The target is a TNase-like domain-containing protein from Chitinibacteraceae.

Target sequence: MLAAGQSLQGTVVGIADGDTITLLDADRREYRLRLAFIDAPEKAQPYGNAAKQHLSDRVYRRTVDAEVVDVDRYRRGVALVRLDGEDINHAQVKAGLAWHYTRYADKQPRGDFDAYTAAQQAARDGRLGLWQQPGAEPPWDFRRNKRTAE

Starting binder: QSKKSLYEKAKAAALAFLEKHKPKTGNSKVFADQLIQYLKYEAKKDPEVKKVLEKIADNLEKLKKSSGDFDFSNPKDISDFFDKEIKKEQQ

The two are predicted to dock like this:
């Protein structure tokens, strides 16, 4: 099954949301992958569907490389995803369609941490995507507030 | 290392982060989220400083939610915050 340090290559056959994909490899095995170091707006949040569509437009039915950095409690591979050398996780942040998120960040090299921080700030300064909202709420706060209301 | 030494190390890291990523415009509270995320990142990288950095990040989170005039992009405000935290640990 999936393990940290594993490298995968396959075709993206599903997009669940702005940070979750399904990959089909050459052996016809399916992998549920969460894009590492980012957090896209939830379905119930503004720009949730836009984040999903942006990811789909870029990677759906394309062959990508994925480096698994961890496996989460839902048995998804937490992965860096690259298309033709481009970091897709970073691209979601750059477009203003995901937040930089430090969960699993013990695996994030400092250079990448700095690059994702800068991409988020540039997206905010350019008012891209979710940054068009006054007072955008991070998804991790949205999830926490939802649990507290239950 | 002493707790004071760890807090001084954390202060230096926060001020360095501010210098590198100082926002051109805007919302001090969004920059606060970036600083808090950075401190949590450093906490995960270094077990020696983990508890100190997590405590500092929690206190910054509380400060972010308060109605005060604290400016997370101002080096003096950040420095004063850390000096206050260091003083608390010496008592």
């Amino acid at each position: 099954m999936l393990a940290a340090g594993q490298s995968l290559q396959g075709t993206v056959v599903g997009i669940a949301d702005g940070d979750t994909i399904t990959l089909l490899d050459a052996d016809r095995r399916e992998y549920r992958l969460r894009l590492a170091f980012i957090d896209a707006p939830e379905k119930a949040q503004p720009y949730g569907n836009a984040a999903k569509q942006h990811l789909s437009d870029r990677v759906y039915r394309r062959t990508v490389d994925a480096e698994v950095v961890d496996v989460d409690r839902y048995r998804r591979g937490v992965a860096l995803v690259r298309l033709d050398g481009e970091d897709i996780n970073h691209a979601q942040v750059k477009a203003g369609l995901a937040w930089h998120y430090t969960r699993y960040a013990d695996k994030q090299p400092r250079g990448d941490f700095d690059a994702y921080t800068a991409a988020q700030q540039a997206a905010r300064d350019g008012r891209l995507g979710l940054w068009q909202q006054p007072g955008a709420e991070p998804p991790w706060d949205f999830r926490r507030n939802k649990r507290t209301a239950e | 290392q002493s707790k004071k030494s760890l807090y001084e190390k954390a202060k230096a890291a926060a001020l360095a982060f501010l210098e590198k990523h100082k926002p051109k415009t805007g919302n001090s509270k969004v920059f606060a989220d970036q600083l808090i995320q950075y401190l949590k990142y450093e906490a995960k990288k270094d077990p020696e400083v983990k508890k100190v950095l997590e405590k500092i990040a929690d206190n910054l989170e509380k400060l972010k939610k308060s109605s005060g005039d604290f400016d997370f992009s101002n080096p003096k405000d950040i420095s004063d915050f850390f000096d206050k935290e260091i003083k608390k640990e010496q008592q």

Every structure and outcome here is computed by a predictive model, not measured.

What happens when the binder takes F17W, P23F and Q37E together? F17 rests on the target's T117, P23 grazes Q121 and R124, and Q37 hydrogen-bonds to T102. The model finds this variant far less likely to bind and cannot place it reliably. Glutamate lacks glutamine's hydrogen-bond donor, which may matter, but the three substitutions can't be separated.

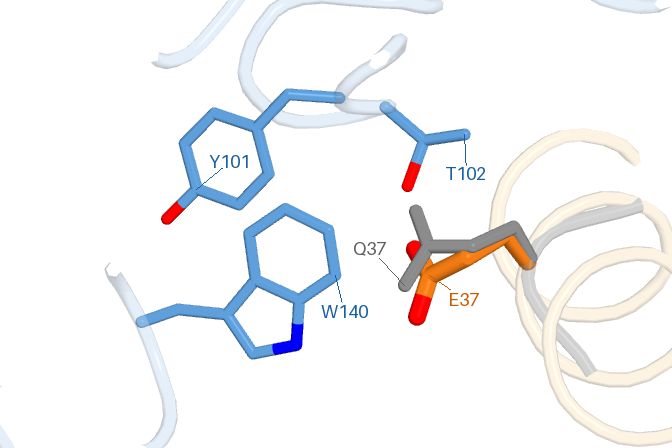
Q37E, overlaid on the earlier design's pose near the target's Y101, T102 and W140, with the old side chain gray, the new one orange and the target blue. These views use one predicted model apiece and draw its polar contacts as dashes; some don't hold up in repeat predictions, and the text doesn't count them.

How do H21Y, V30A and I56V fare? H21 lies against the target's T117 and forms a backbone hydrogen bond with Q121, V30 sits on R124 and W131, and I56 has no lasting contact. Binding becomes more likely, by the model, and this design is the new baseline. Y21 keeps the histidine's contacts and also leans on Q121, while A30 only brushes its neighbors. The larger ring may cover the target's helix better, though no substitution is tested alone.

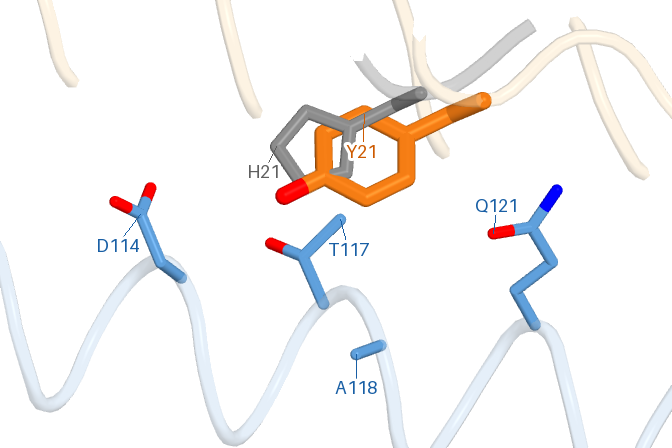
H21Y with the target's D114, T117, A118 and Q121.

What does E42R do, where the binder's glutamate forms a salt bridge with the target's R110? It makes the design less likely to bind, by the model, and is dropped. R42 finds no steady partner, probably because a pair of opposite charges has become a pair of positive ones.

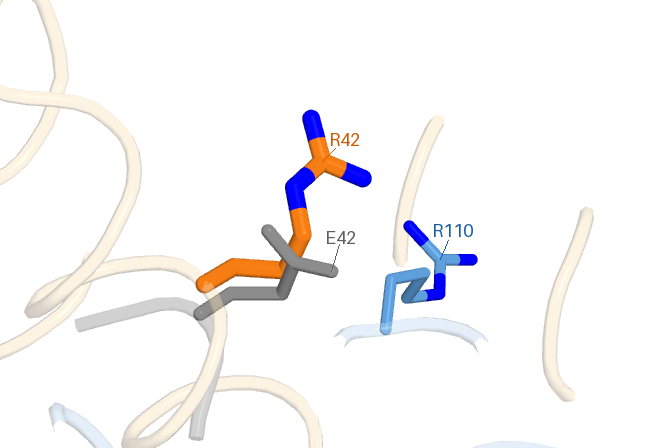
E42R with the target's R110.

What about F31L, Y38L and Y41L in the binder's second helix? F31 skims the target's R124 and Y38 rests on F113. Y41 lies against A105, R110 and F113 and hydrogen-bonds to the backbone of Q108 and R110. Predicted binding is far less likely, and no reliable pose emerges. Leucine offers neither a flat ring nor a hydroxyl, so losing the tyrosines is the plausible cause.

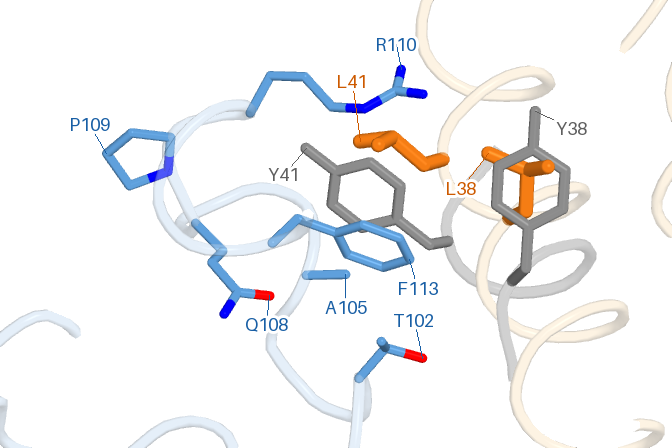
Y41L and Y38L with the target's T102, A105, Q108, P109, R110 and F113.

How does the baseline respond to Y21S, Q37V and K44M? Y21 covers the target's T117 and Q121, Q37 touches T102 and W140, and both Q37 and K44 hydrogen-bond to T102. The model rates the result far less likely to bind and gives it no dependable position. Neither valine nor methionine can replace those side-chain hydrogen bonds, which may explain part of the loss.

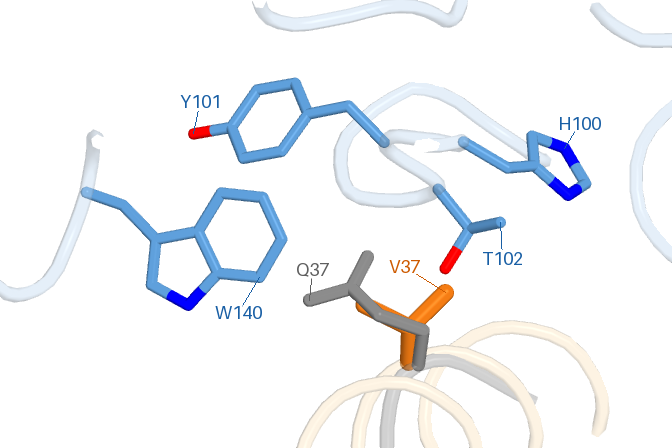
Q37V with the target's H100, Y101, T102 and W140.

What comes of K45Q, at a binder lysine that touches the target's D106 and hydrogen-bonds to the backbone of D106 and Q108? This step is more likely to bind, by the model, and becomes the baseline. Q45 only grazes D106 and R110. Elsewhere, the binder's D33 settles on W140, and its E61 no longer sits near the like-charged D141. Giving up the lysine's bonds may allow a better overall fit.

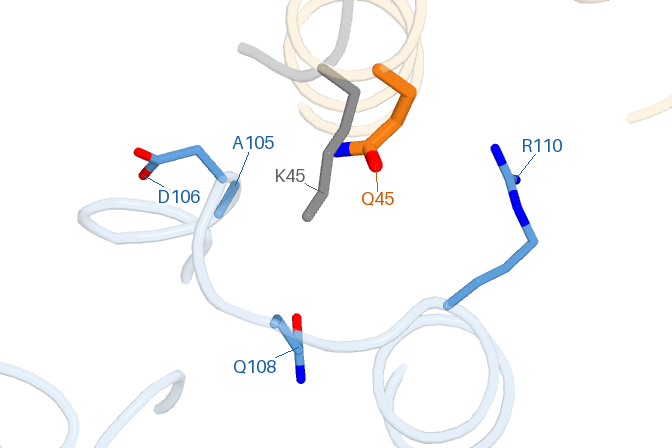
K45Q with the target's A105, D106, Q108 and R110.

Where do P23K, Y41H and E42V lead? P23 lightly touches the target's R124, Y41 sits among A105, Q108, R110 and F113, and E42 pairs with R110. The computed chance of binding falls sharply, with no trustworthy pose. Histidine is shorter than tyrosine and valine is uncharged, so the grip around R110 probably suffers on both counts.

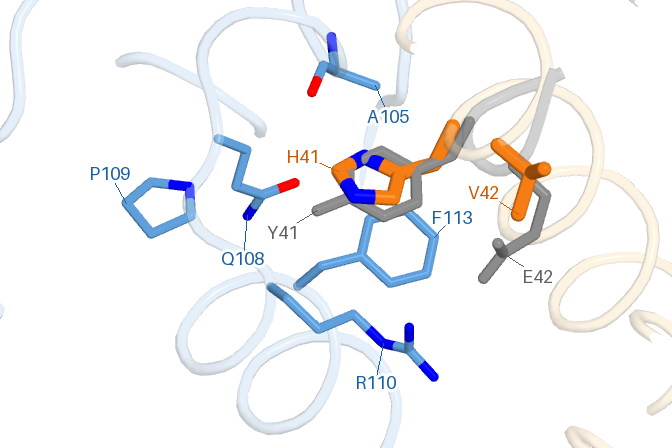
Y41H and E42V with the target's A105, Q108, P109, R110 and F113.

What is the effect of F31Y, on a binder ring that just reaches the target's R124? By the model, the design is less likely to bind. Y31 has no steady contact, Y21 loses its hold on Q121, and D33 leaves W140. The added hydroxyl seems to act indirectly, perhaps by shifting how the binder sits.

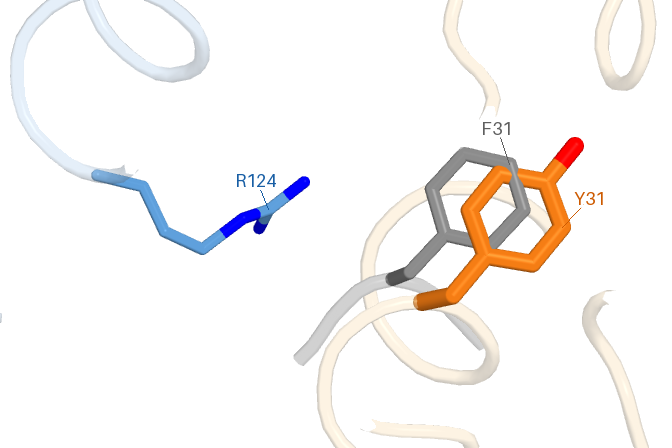
F31Y with the target's R124.

And Q37N, which shortens a binder side chain now resting on the target's T102 and W140? The model judges it less likely to bind. N37 gains hydrogen bonds to T102 but no longer touches W140, and the binder's E61 is back near D141. Reach may matter more here than the added bonds.

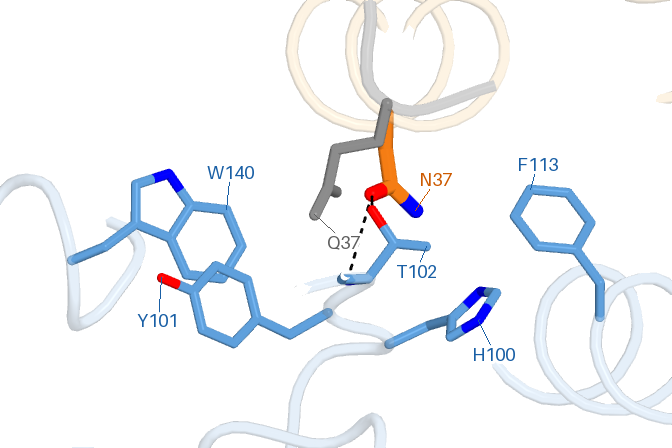
Q37N with the target's H100, Y101, T102, F113 and W140.

What follows from Q34M, where the binder's glutamine hydrogen-bonds to the target's R124? Binding is predicted to be less likely, so the baseline stands. M34 only brushes T117, Q120 and Q121, and D33 moves from W140 to W99. Methionine apparently gains too little packing to make up for the lost amide.

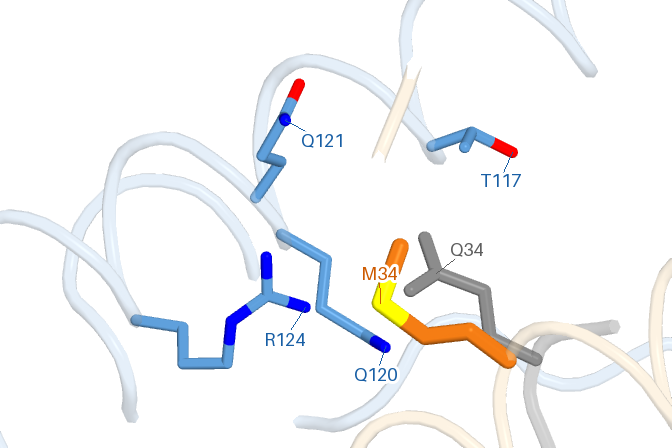
Q34M with the target's T117, Q120, Q121 and R124.

How do Y21S, F31L and Y41F work in combination? Y21 spans the target's T117, A118 and Q121, F31 skims R124, and Y41 hydrogen-bonds to the backbone of Q108 and R110. The variant is less likely to bind, by the model, though it keeps a pose. S21 hardly reaches Q121, and L31 still skims R124. F41 stays on R110 and F113 but, lacking a hydroxyl, loses the hydrogen bonds. Since Y21S and F31L are both present, neither alone seems enough to explain the earlier lost poses.

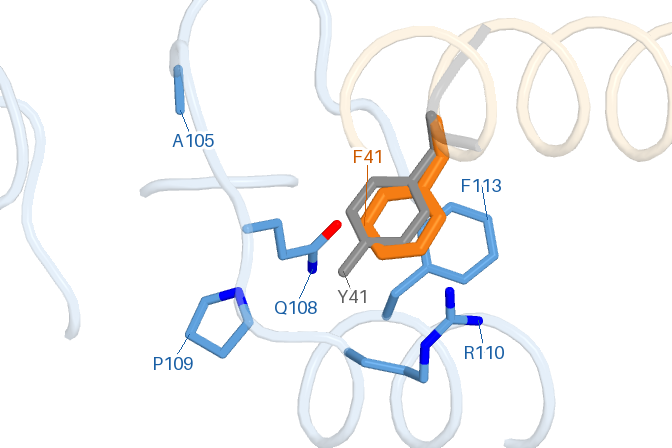
Y41F with the target's A105, Q108, P109, R110 and F113.

What do L6K, D33Q and K40A bring? The binder's L6 and K40 have no steady target contact, while D33 lies on the target's W140, close to the like-charged D141. The model finds the design more likely to bind, and all three carry forward. K6 and A40 remain out of contact. Q33 rests on W99 and W140 and hydrogen-bonds to Q120 and the H100 backbone, while the binder's Q34 now leans on Q120 and its Q37 bonds to H100. Trading a repelled charge for an amide is the likeliest reason, although it isn't isolated.

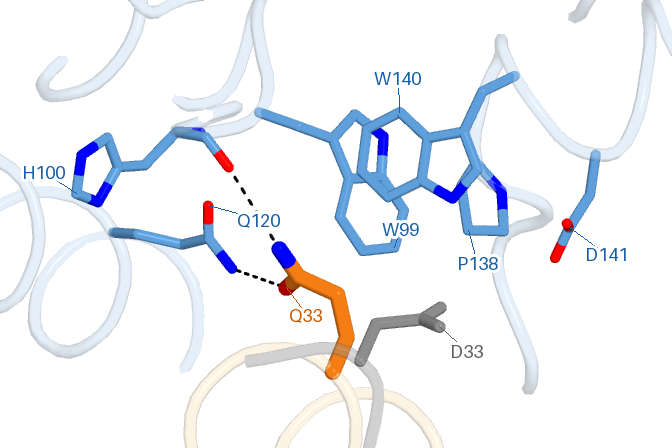
D33Q with the target's W99, H100, Q120, P138, W140 and D141.

How does Y41R play out, given that the binder's tyrosine lies against the target's A105, R110 and F113 and bonds to the nearby backbone? By the model, binding is far less likely, and the pose becomes unreliable. This lone substitution shows how much position 41 matters. Arginine presumably fits poorly where a ring sat, and it brings positive charge next to R110.

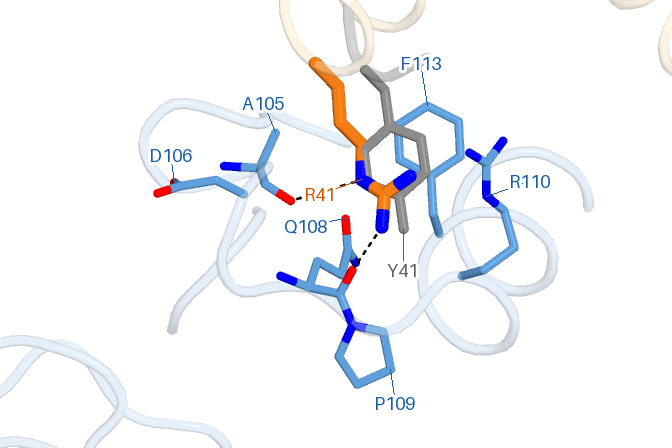
Y41R with the target's A105, D106, Q108, P109, R110 and F113.

What if the binder takes Y21T, Q33I and Q34T? Y21 covers the target's T117, A118 and Q121. Q33 hydrogen-bonds to H100 and Q120, and Q34 to T117 and R124. The design comes out far less likely to bind in the model. T21 keeps only the backbone bond with Q121, I33 touches W99 and P138 without hydrogen bonds, and T34 holds only R124. These shorter, branched side chains probably cannot span the same surface.

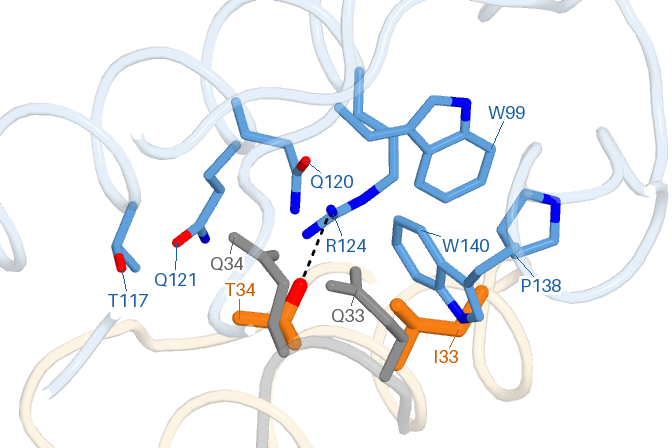
Q33I and Q34T with the target's W99, T117, Q120, Q121, R124, P138 and W140.

What about K4E, Q37N and F82L? The binder's K4 and F82 have no steady target contact, while Q37 now hydrogen-bonds to the target's H100 and T102 and touches F113. The predicted likelihood of binding drops steeply. N37 keeps only T102, and Q33 loses W99, H100 and Q120. The shorter amide may unsettle its neighbor, though E4 and L82, still out of contact, could act through the fold.

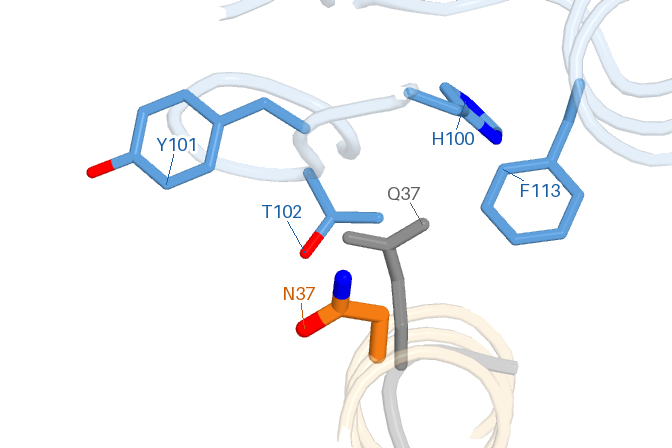
Q37N with the target's H100, Y101, T102 and F113.

And how do N27D, Q37N and E89A compare with the baseline? The binder's N27 grazes the target's R124 and W131, Q37 links H100, T102 and F113, and E89 has no steady partner. The model makes this variant far less likely to bind. D27 and A89 make no lasting contact, N37 merely touches T102, Q33 loses W99 and its bond to H100, and A30 leaves W131. The recurring losses again suggest that asparagine is too short.

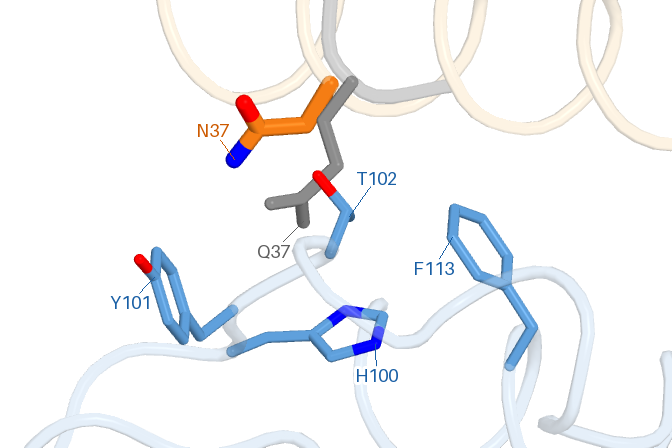
Q37N beside the target's H100, Y101, T102 and F113.

The best design carries L6K, H21Y, V30A, D33Q, K40A, K45Q and I56V. By the model, it is far more likely to bind than the start, and its interface is confidently predicted.

Final binder: QSKKSKYEKAKAAALAFLEKYKPKTGNSKAFAQQLIQYLAYEAKQDPEVKKVLEKVADNLEKLKKSSGDFDFSNPKDISDFFDKEIKKEQQ

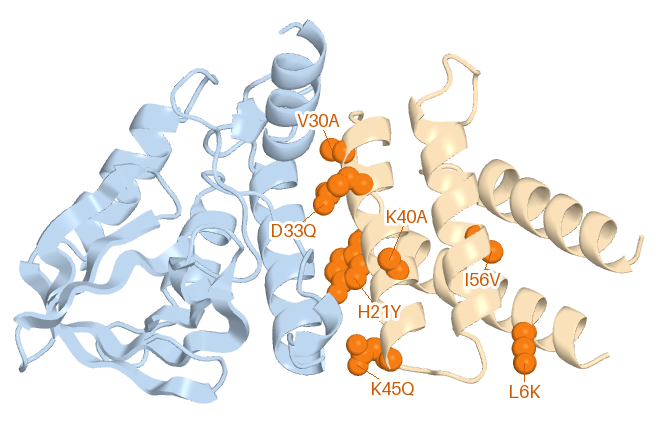
The whole final complex, with the target pale blue, the binder pale orange and the side chains that differ from the start as orange spheres.

For this target, the predictions favor a binder whose second helix combines aromatic rings with long, neutral amides. Tyrosine at 41 lies on the target's A105, R110 and F113 and bonds to the backbone, with Y38 also on F113 and an acidic E42 pairing with R110. Glutamines at 33, 34 and 37 spread hydrogen bonds across the target's H100, T102, T117, Q120 and R124. From the first helix, F17 meets T117, and a large ring at 21 covers T117, A118 and Q121. Glutamine is favored over lysine at 45, and phenylalanine over tyrosine at 31.

The predictions disfavor positive charge at 41 or 42, shorter or nonpolar replacements for the three central glutamines and, more tentatively, acidic side chains near the target's D141.